# Fitting a minibinder to a helical face of pantothenate synthetase

Let's begin with the surface our binder covers. It is a mostly helical patch on pantothenate synthetase from Desulfoluna, where greasy side chains lie beside acidic ones, with a lysine at one end. Against it sits a helical minibinder of 71 residues. Every structure and every effect on binding here comes from a computer prediction, and none is measured.

Target sequence: MKMLMHVTFPHEPFNTLVKKGTAVILLDEILEEIKPFSVWFTEENGMRAAVLIINVTNASGLPFYSEPFFLNFDADVHFRIVMSPEDLSNAGLEDLGKKWS

Starting binder: NLLSLEESKAKAEAIREKWREAKAVIREKYGDDKEALLEELRDPYREYQRALRALRARSEDDSIFENYFFR

A model of the two together, with the target as the first chain:
Amino acid sequence: MKMLMHVTFPHEPFNTLVKKGTAVILLDEILEEIKPFSVWFTEENGMRAAVLIINVTNASGLPFYSEPFFLNFDADVHFRIVMSPEDLSNAGLEDLGKKWS
Amino acid sequence: NLLSLEESKAKAEAIREKWREAKAVIREKYGDDKEALLEELRDPYREYQRALRALRARSEDDSIFENYFFR
């Protein structure tokens, strides 16, 4: 099951890690472990942020992705289910449209 | 003369392997001290990034280089 993982980083400890020149290395250590399908860095509401696409089999798989950010960055983590075009094509929208029209 | 995609990939893999080897040596020595580990990895990581940037500048097709950051 594909999920969008949205991470928001507080200024600390991130600022301290940037000043020491180690922030990117810590991020690389985490990403090498969790191996997301994709990762993007951005900014949200004045805070550093990352957007990841991950694949999990069940709910027990979520801490594997979130705990590294919680414990190393005191980050906020949000998950949402995403659908590929193939997933959407398999949802039976035509039959649902008939049923509820 | 710019490197082909195949030449660039081979050289990028060699640069990544060198980084992984340096990281393994440093992890063996400092792995129980997270702060010291990160500090000791700083200069080798800068060398890794510098080598990748230099290779990218010589590459005809640079599409592969995102694969060598955070992956």
């Amino acid at each position: 099951m594909k999920m969008l993982m949205h991470v928001t980083f507080p200024h600390e400890p991130f600022n301290t890690l940037v000043k020491k020149g180690t922030a990117v290395i810590l991020l690389d250590e985490i990403l090498e472990e969790i191996k997301p399908f994709s990762v993007w860095f951005t900014e949200e509401n004045g805070m550093r942020a990352a957007v990841l696409i991950i694949n999990v089999t069940n709910a027990s798989g979520l801490p594997f992705y979130s705990e590294p950010f919680f414990l190393n960055f005191d980050a906020d983590v949000h998950f949402r289910i995403v659908m590929s075009p193939e997933d959407l094509s398999n949802a039976g929208l035509e039959d649902l449209g008939k049923k509820w029209s | 003369n710019l490197l082909s995609l195949e030449e660039s990939k081979a050289k990028a893999e060699a640069i990544r392997e060198k980084w992984r080897e340096a990281k393994a040596v440093i992890r063996e020595k400092y792995g129980d001290d997270k702060e010291a580990l990160l500090e000791e990895l700083r200069d080798p990581y800068r060398e890794y990034q510098r080598a990748l940037r230099a290779l990218r500048a010589r590459s005809e097709d640079d599409s592969i280089f995102e694969n060598y950051f955070f992956r």

The binder's first helix pairs Lys23 and Arg27 with the target's Glu29. Its second helix lays Leu38, Leu41, Arg42 and Tyr45 along the target, and in a loop near its end, Phe70 touches the target's Leu31. Each round changes two binder residues in the best design so far.

## Round 1: R20Y + K34Q

On the binder's first helix, Arg20 has no steady partner; on the second, Lys34 hydrogen-bonds to the target's Asn72. The R20Y + K34Q variant is predicted to keep about the same affinity.

Gln34 makes that same bond, so a charge seems unnecessary there. Tyr20 only grazes the target's Glu32, which gains a salt bridge from binder Arg27. We stay with the starting design.

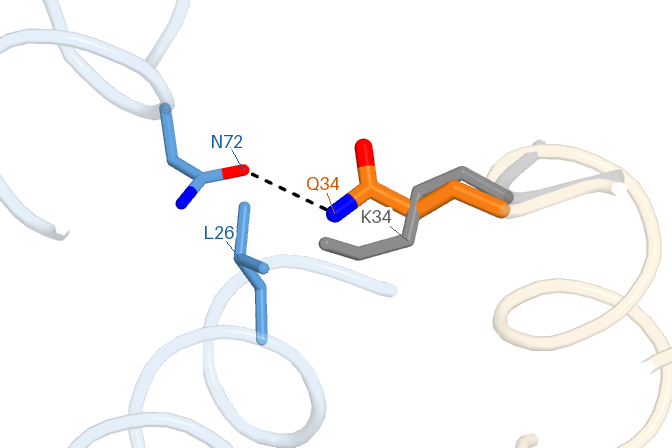
K34Q beside the target's Leu26 and Asn72, with the old side chain in gray, the new one in orange and target residues in blue. These views use one predicted model apiece and draw its polar contacts as dashes; the text goes by what most predictions agree on, which may be fewer bonds.

## Round 2: E35Y + L38I

In the binder's second helix, Glu35 forms a salt bridge with the target's Lys20, and Leu38 rests on its Thr22. Predicted affinity following E35Y + L38I turns out lower.

Tyr35 trades the bridge for packing against the target's Pro13 and Leu17, while Ile38 reaches Thr22, Ile25 and Leu26. Extra contacts need not mean a better fit. Perhaps the bulky ring or the branched isoleucine, a poorer helix former, sits awkwardly.

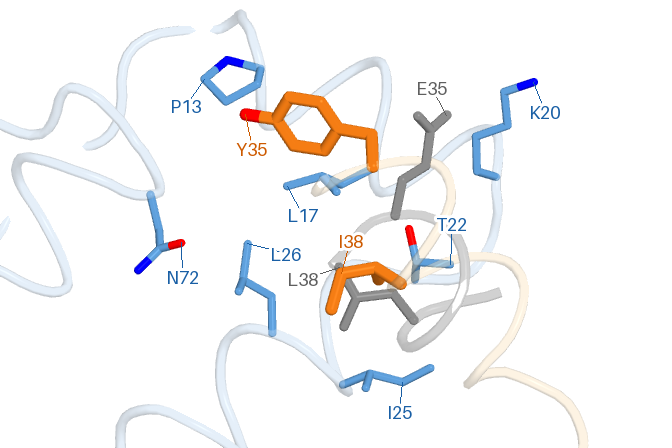
E35Y + L38I, with target residues including Pro13, Leu17, Lys20, Thr22, Ile25 and Leu26.

## Round 3: R42K + R50A

Binder Arg42 hydrogen-bonds to the backbone of the target's Lys20 and lies against Gly21 and Ile25. Arg50, farther along the same helix, has no lasting contact. The computed verdict on R42K + R50A is a neutral change.

Lys42 keeps the backbone bond and packs against the target's Thr22 and Ile25, while Ala50 stays clear. A long chain tipped with a hydrogen-bond donor appears to suffice. Neither change is kept.

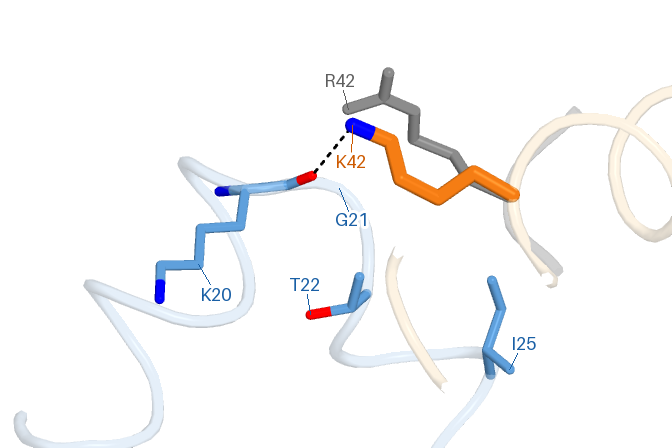
R42K with the target's Lys20, Gly21, Thr22 and Ile25.

## Round 4: K23R + Y45F

Binder Lys23 pairs with the target's Glu29, and Tyr45 covers its Val24, Ile25 and Asp28. As a result of K23R + Y45F, predicted affinity is gained, and this becomes the best design so far.

Phe45 covers the same three residues, but Arg23 switches to the target's Glu32. Look also at the rest of the binder's first helix: Arg20 now pairs with Glu32, Arg16 pairs with Asp28, and Trp19 hydrogen-bonds to Asp28. Arginine's broad tip may organize this network, or shedding the hydroxyl may let the ring settle. We cannot separate the two.

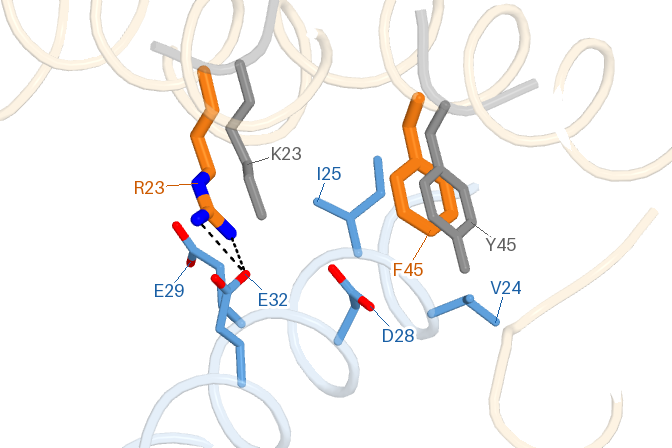
K23R + Y45F with the target's Val24, Ile25, Asp28, Glu29 and Glu32.

## Round 5: R42K + I64V

Binder Arg42 still holds the target's Lys20 backbone, and now touches Gly21, Thr22 and Ile25. Ile64, in the binder's third helix, has no steady contact. We would expect the R42K + I64V variant to bind about as tightly as the best design so far.

Lysine again preserves the bond and most of the packing, which probably explains the tie, and Val64 finds no partner. We keep the round 4 design.

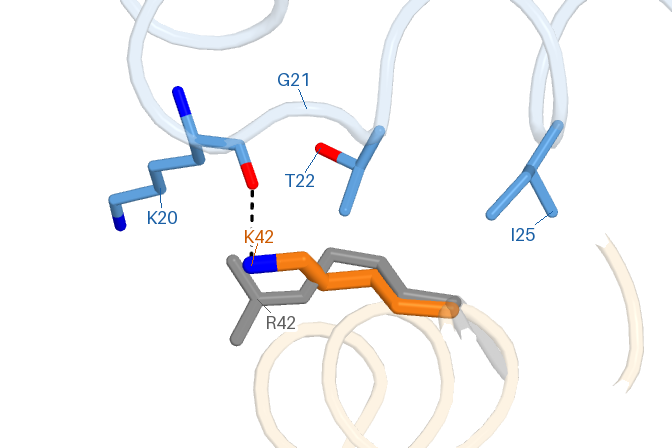
R42K against the target's Lys20, Gly21, Thr22 and Ile25.

## Round 6: R20H + F45M

Binder Arg20 pairs with the target's Glu32, and Phe45 sits on its Val24, Ile25 and Asp28. The R20H + F45M variant loses a great deal of predicted affinity.

Met45 touches the same residues, but His20 lets go. Binder Arg16 and Trp19 lose their polar links too, despite some added packing elsewhere. Histidine is short and mostly uncharged, and flexible methionine may brace the interface less well than a ring.

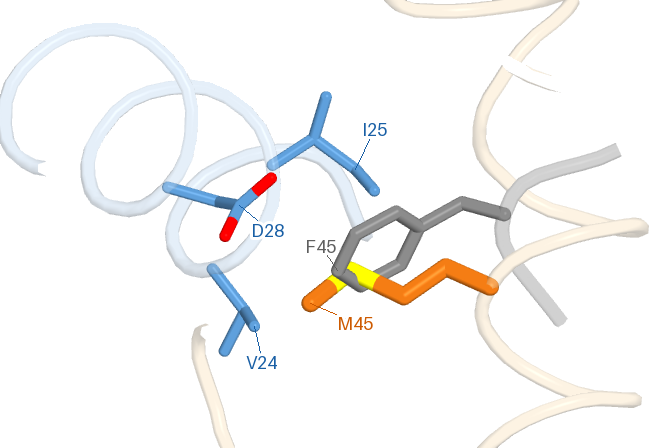
F45M with the target's Val24, Ile25 and Asp28.

## Round 7: R20H + F69W

Here the change at Arg20, partner of the target's Glu32, comes with one in the binder's loop, where Phe69 nestles among the target's Val24, Leu27, Asp28, Leu31 and Phe41. Modelled affinity following R20H + F69W turns out lower.

His20 manages a hydrogen bond to Glu32, but Trp69 merely brushes Asp28. Binder Trp19 also loses its bond to Asp28. Tryptophan may be too large for this hydrophobic pocket, though the lost salt bridge could contribute.

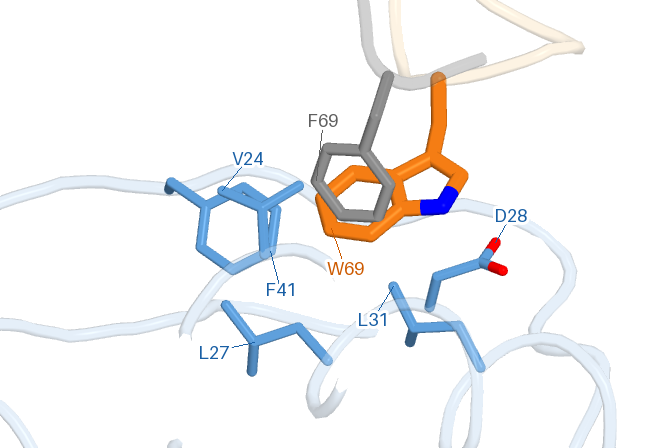
F69W with the target's Val24, Leu27, Asp28, Leu31 and Phe41.

## Round 8: R20K + F69L

We take the same two binder residues, Arg20 at the target's Glu32 and Phe69 in the pocket. For R20K + F69L, the prediction is a setback.

Lys20 keeps the salt bridge, whereas Leu69 only skims the target's Asp28, and binder Arg42 slips off Thr22 and Ile25. The vacated pocket looks the likelier cause.

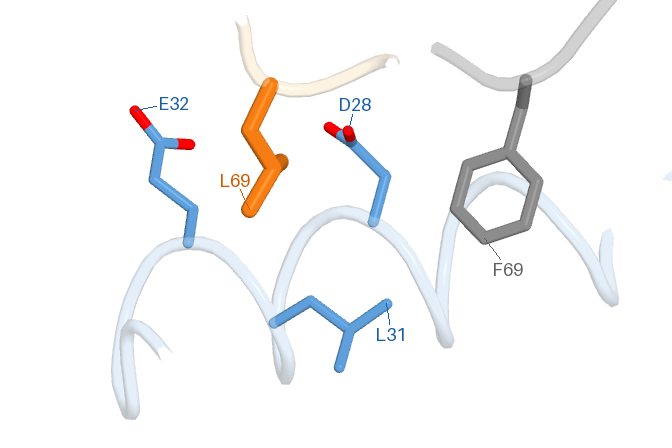
F69L near the target's Asp28, Leu31 and Glu32, with the old binder laid onto the new pose.

## Round 9: F45M + F69L

Binder Phe45 and Phe69 share the target's Val24 and Asp28 as neighbors. With F45M + F69L, much of the predicted affinity is lost.

No reliable placement of the binder emerges, so we have no new contacts to read. Plausibly, removing both rings takes away the hydrophobic center of the interface.

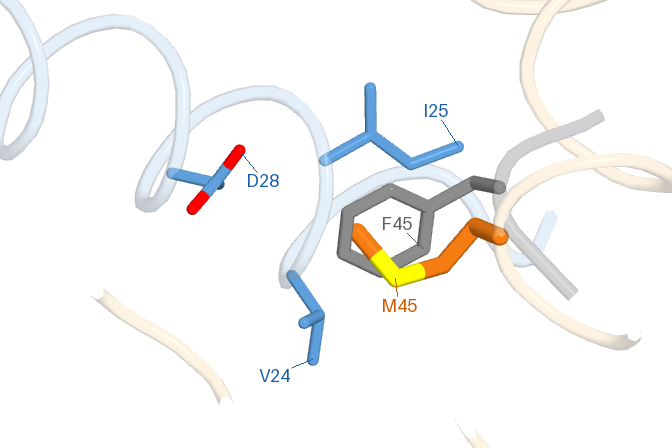
F45M alongside the target's Val24, Ile25 and Asp28.

## Round 10: R16L + L41F

Binder Arg16 bridges the target's Asp28 and Glu32, while Leu41, on the second helix, leans on its Ile25. We would expect the R16L + L41F variant to bind far more weakly than the best design so far.

The binder's position is again uncertain. Leucine cannot pair with acids, and phenylalanine might crowd Ile25, but these are chemical guesses.

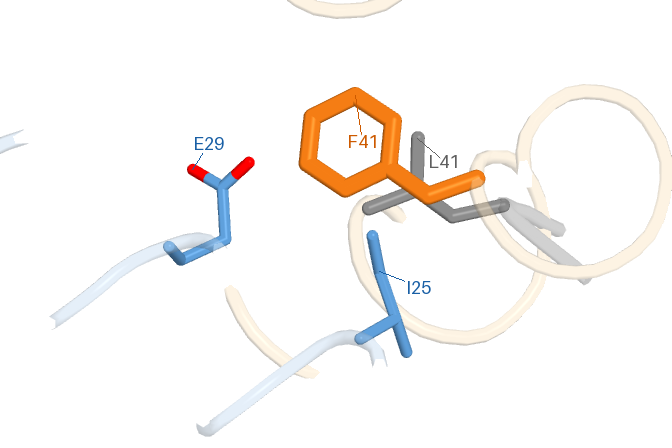
L41F with the target's Ile25 and Glu29.

## Round 11: R16Q + R20K

Both binder arginines reach the target's Glu32, and Arg16 also reaches Asp28. The R16Q + R20K variant is predicted to lose affinity.

Neither new residue holds a steady contact. Binder Trp19 swaps its bond to the target's Asp28 for packing on Ile25, and Arg42 loses packing. Since Lys20 kept its bridge in round 8, we might infer that Arg16 helps hold this network together.

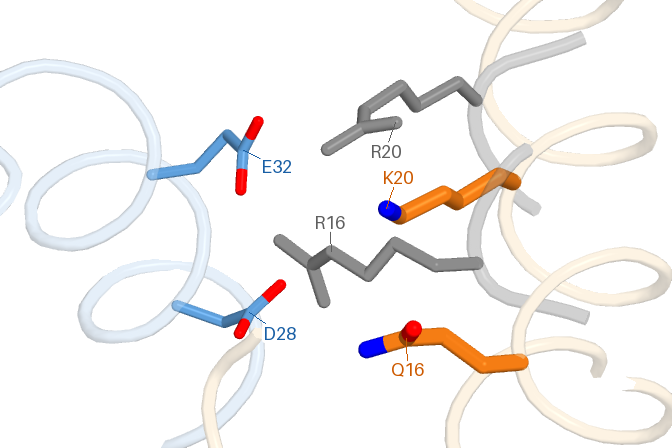
R16Q + R20K with the target's Asp28 and Glu32.

## Round 12: L38F + F69L

Binder Leu38 lies against the target's Thr22 and Leu26, and Phe69 occupies the pocket. Computed affinity following L38F + F69L turns out far lower.

This time Leu69 retains all the pocket contacts, so those don't explain the drop. Phe38 shifts from the target's Leu26 to Ile25, and binder Arg42 leaves Thr22 and Ile25. The larger ring may disturb the second helix, although Arg42 slipped in round 8 without it.

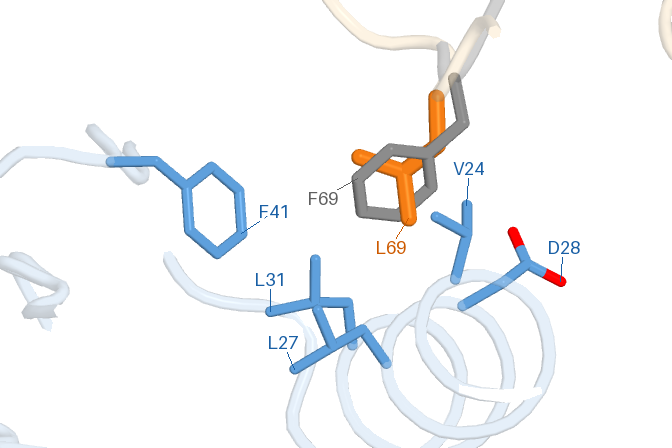
F69L among the target's Val24, Leu27, Asp28, Leu31 and Phe41.

## Round 13: R23F + R42T

Binder Arg23 pairs with the target's Glu32, and Arg42 stretches to its Lys20 backbone. In sum, R23F + R42T is predicted to be a major setback.

The model cannot place this binder with confidence. Phenylalanine offers no charge, and threonine is probably too short to reach as arginine and lysine do.

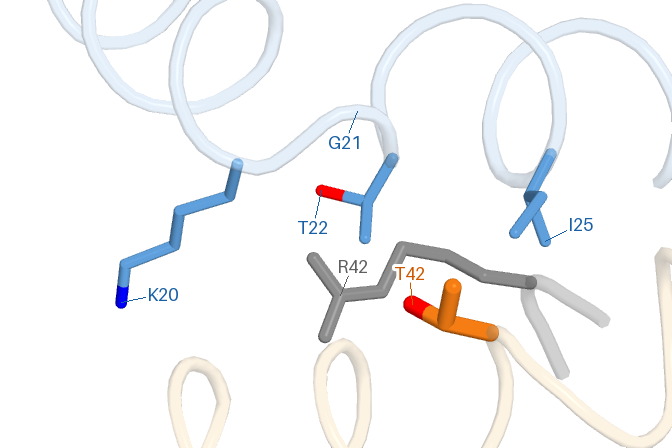
R42T with the target's Lys20, Gly21, Thr22 and Ile25.

## Round 14: R16E + E39K

Now we reverse two binder charges: Arg16, between the target's Asp28 and Glu32, and Glu39, which just grazes its Thr22. As a result of R16E + E39K, predicted affinity falls sharply.

Lys39 remains equally peripheral, but Glu16 puts a negative charge beside the target's Glu32. Replacing attraction with repulsion is the likely explanation.

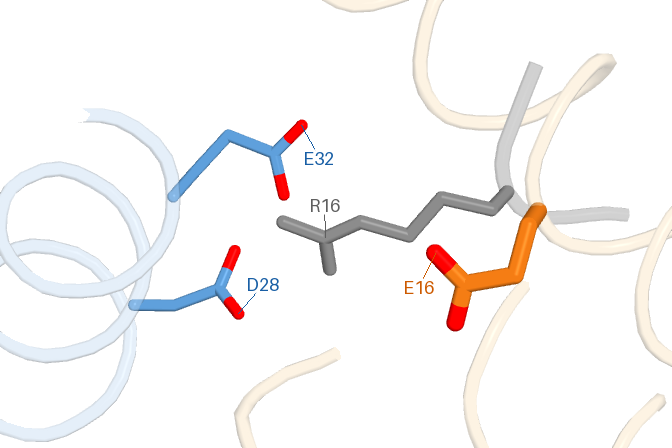
R16E with the target's Asp28 and Glu32.

## Round 15: L41R + R42T

Binder Leu41 and Arg42 both touch the target's Ile25, and Arg42 adds its backbone bond. We would expect the L41R + R42T variant to bind much more weakly than the best design so far.

No trustworthy arrangement appears. Arg41 would bring charge onto a greasy spot, and Thr42 would shorten the reach. R42T is shared with round 13, which makes it a suspect, but we never see it alone.

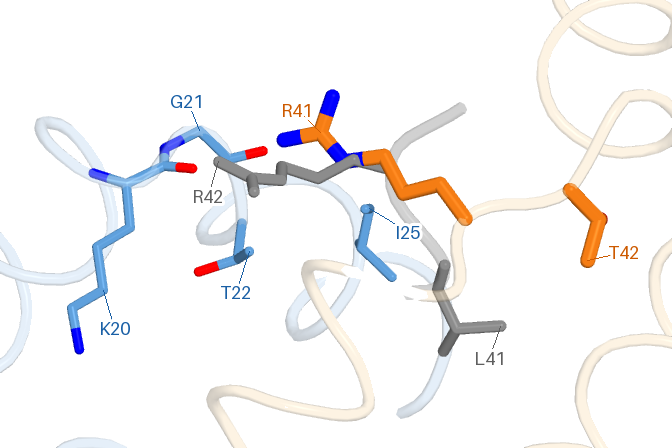
L41R + R42T near the target's Lys20, Gly21, Thr22 and Ile25, with the variant laid onto the earlier design's pose.

## Round 16: E35D + L37Y

On the binder's second helix, Glu35 pairs with the target's Lys20, and Leu37 has no steady contact. The E35D + L37Y variant gains a great deal of predicted affinity, and we keep it.

Tyr37 both packs against the target's Glu29 and hydrogen-bonds to it, a natural pair of jobs for a ring with a hydroxyl. Asp35 drops the salt bridge, and binder Trp19 loses its bond to Asp28, so neither link appears essential. Tyrosine is the plausible source of the gain, though the changes are not tested separately.

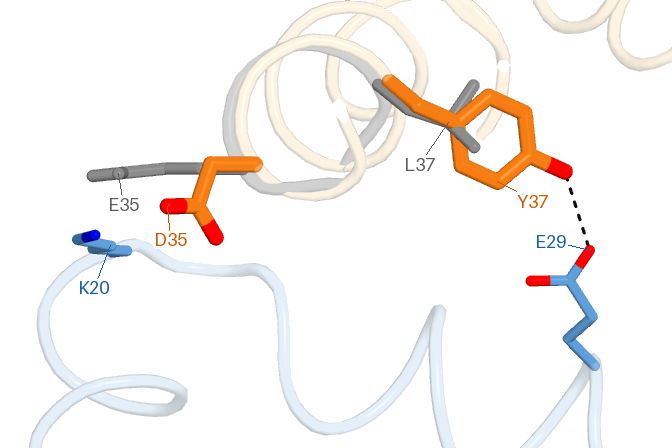
E35D + L37Y with the target's Lys20 and Glu29.

## What this target wants

The best design overall carries K23R + E35D + L37Y + Y45F. It is predicted to bind far better than the starting design, with a confidently modelled interface.

Final binder: NLLSLEESKAKAEAIREKWREARAVIREKYGDDKDAYLEELRDPFREYQRALRALRARSEDDSIFENYFFR

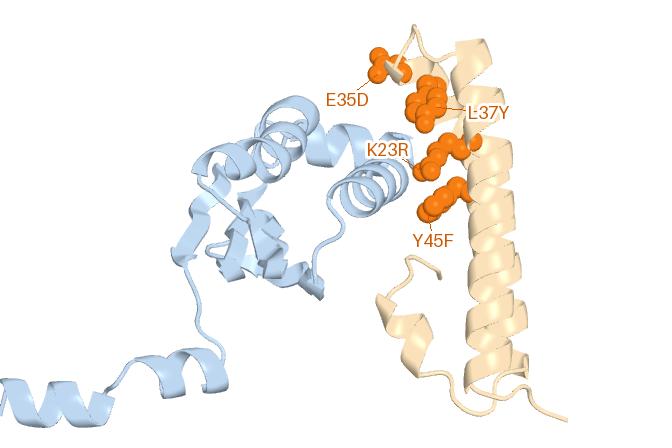
The whole final complex, with the target in pale blue, the binder in pale orange and side chains that differ from the start as orange spheres.

Remembering that every change comes with a partner, we can draw out what the predictions favor. They favor arginines at binder positions 16, 20, 23 and 27, facing the target's Asp28, Glu29 and Glu32, with Tyr37 also engaging Glu29. For the hydrophobic center, they favor phenylalanine at binder positions 45 and 69, around the target's Val24, and leucine at 38 and 41, over its Thr22, Ile25 and Leu26.

Binder position 42 suits a long donor, arginine or lysine, that reaches the target's Lys20 backbone. At binder position 34, lysine or glutamine can serve the target's Asn72.

The predictions argue against removing or reversing the charge at binder position 16, shortening 42, enlarging the two leucines, or replacing either phenylalanine with the flexible, smaller or bulkier side chains tried here.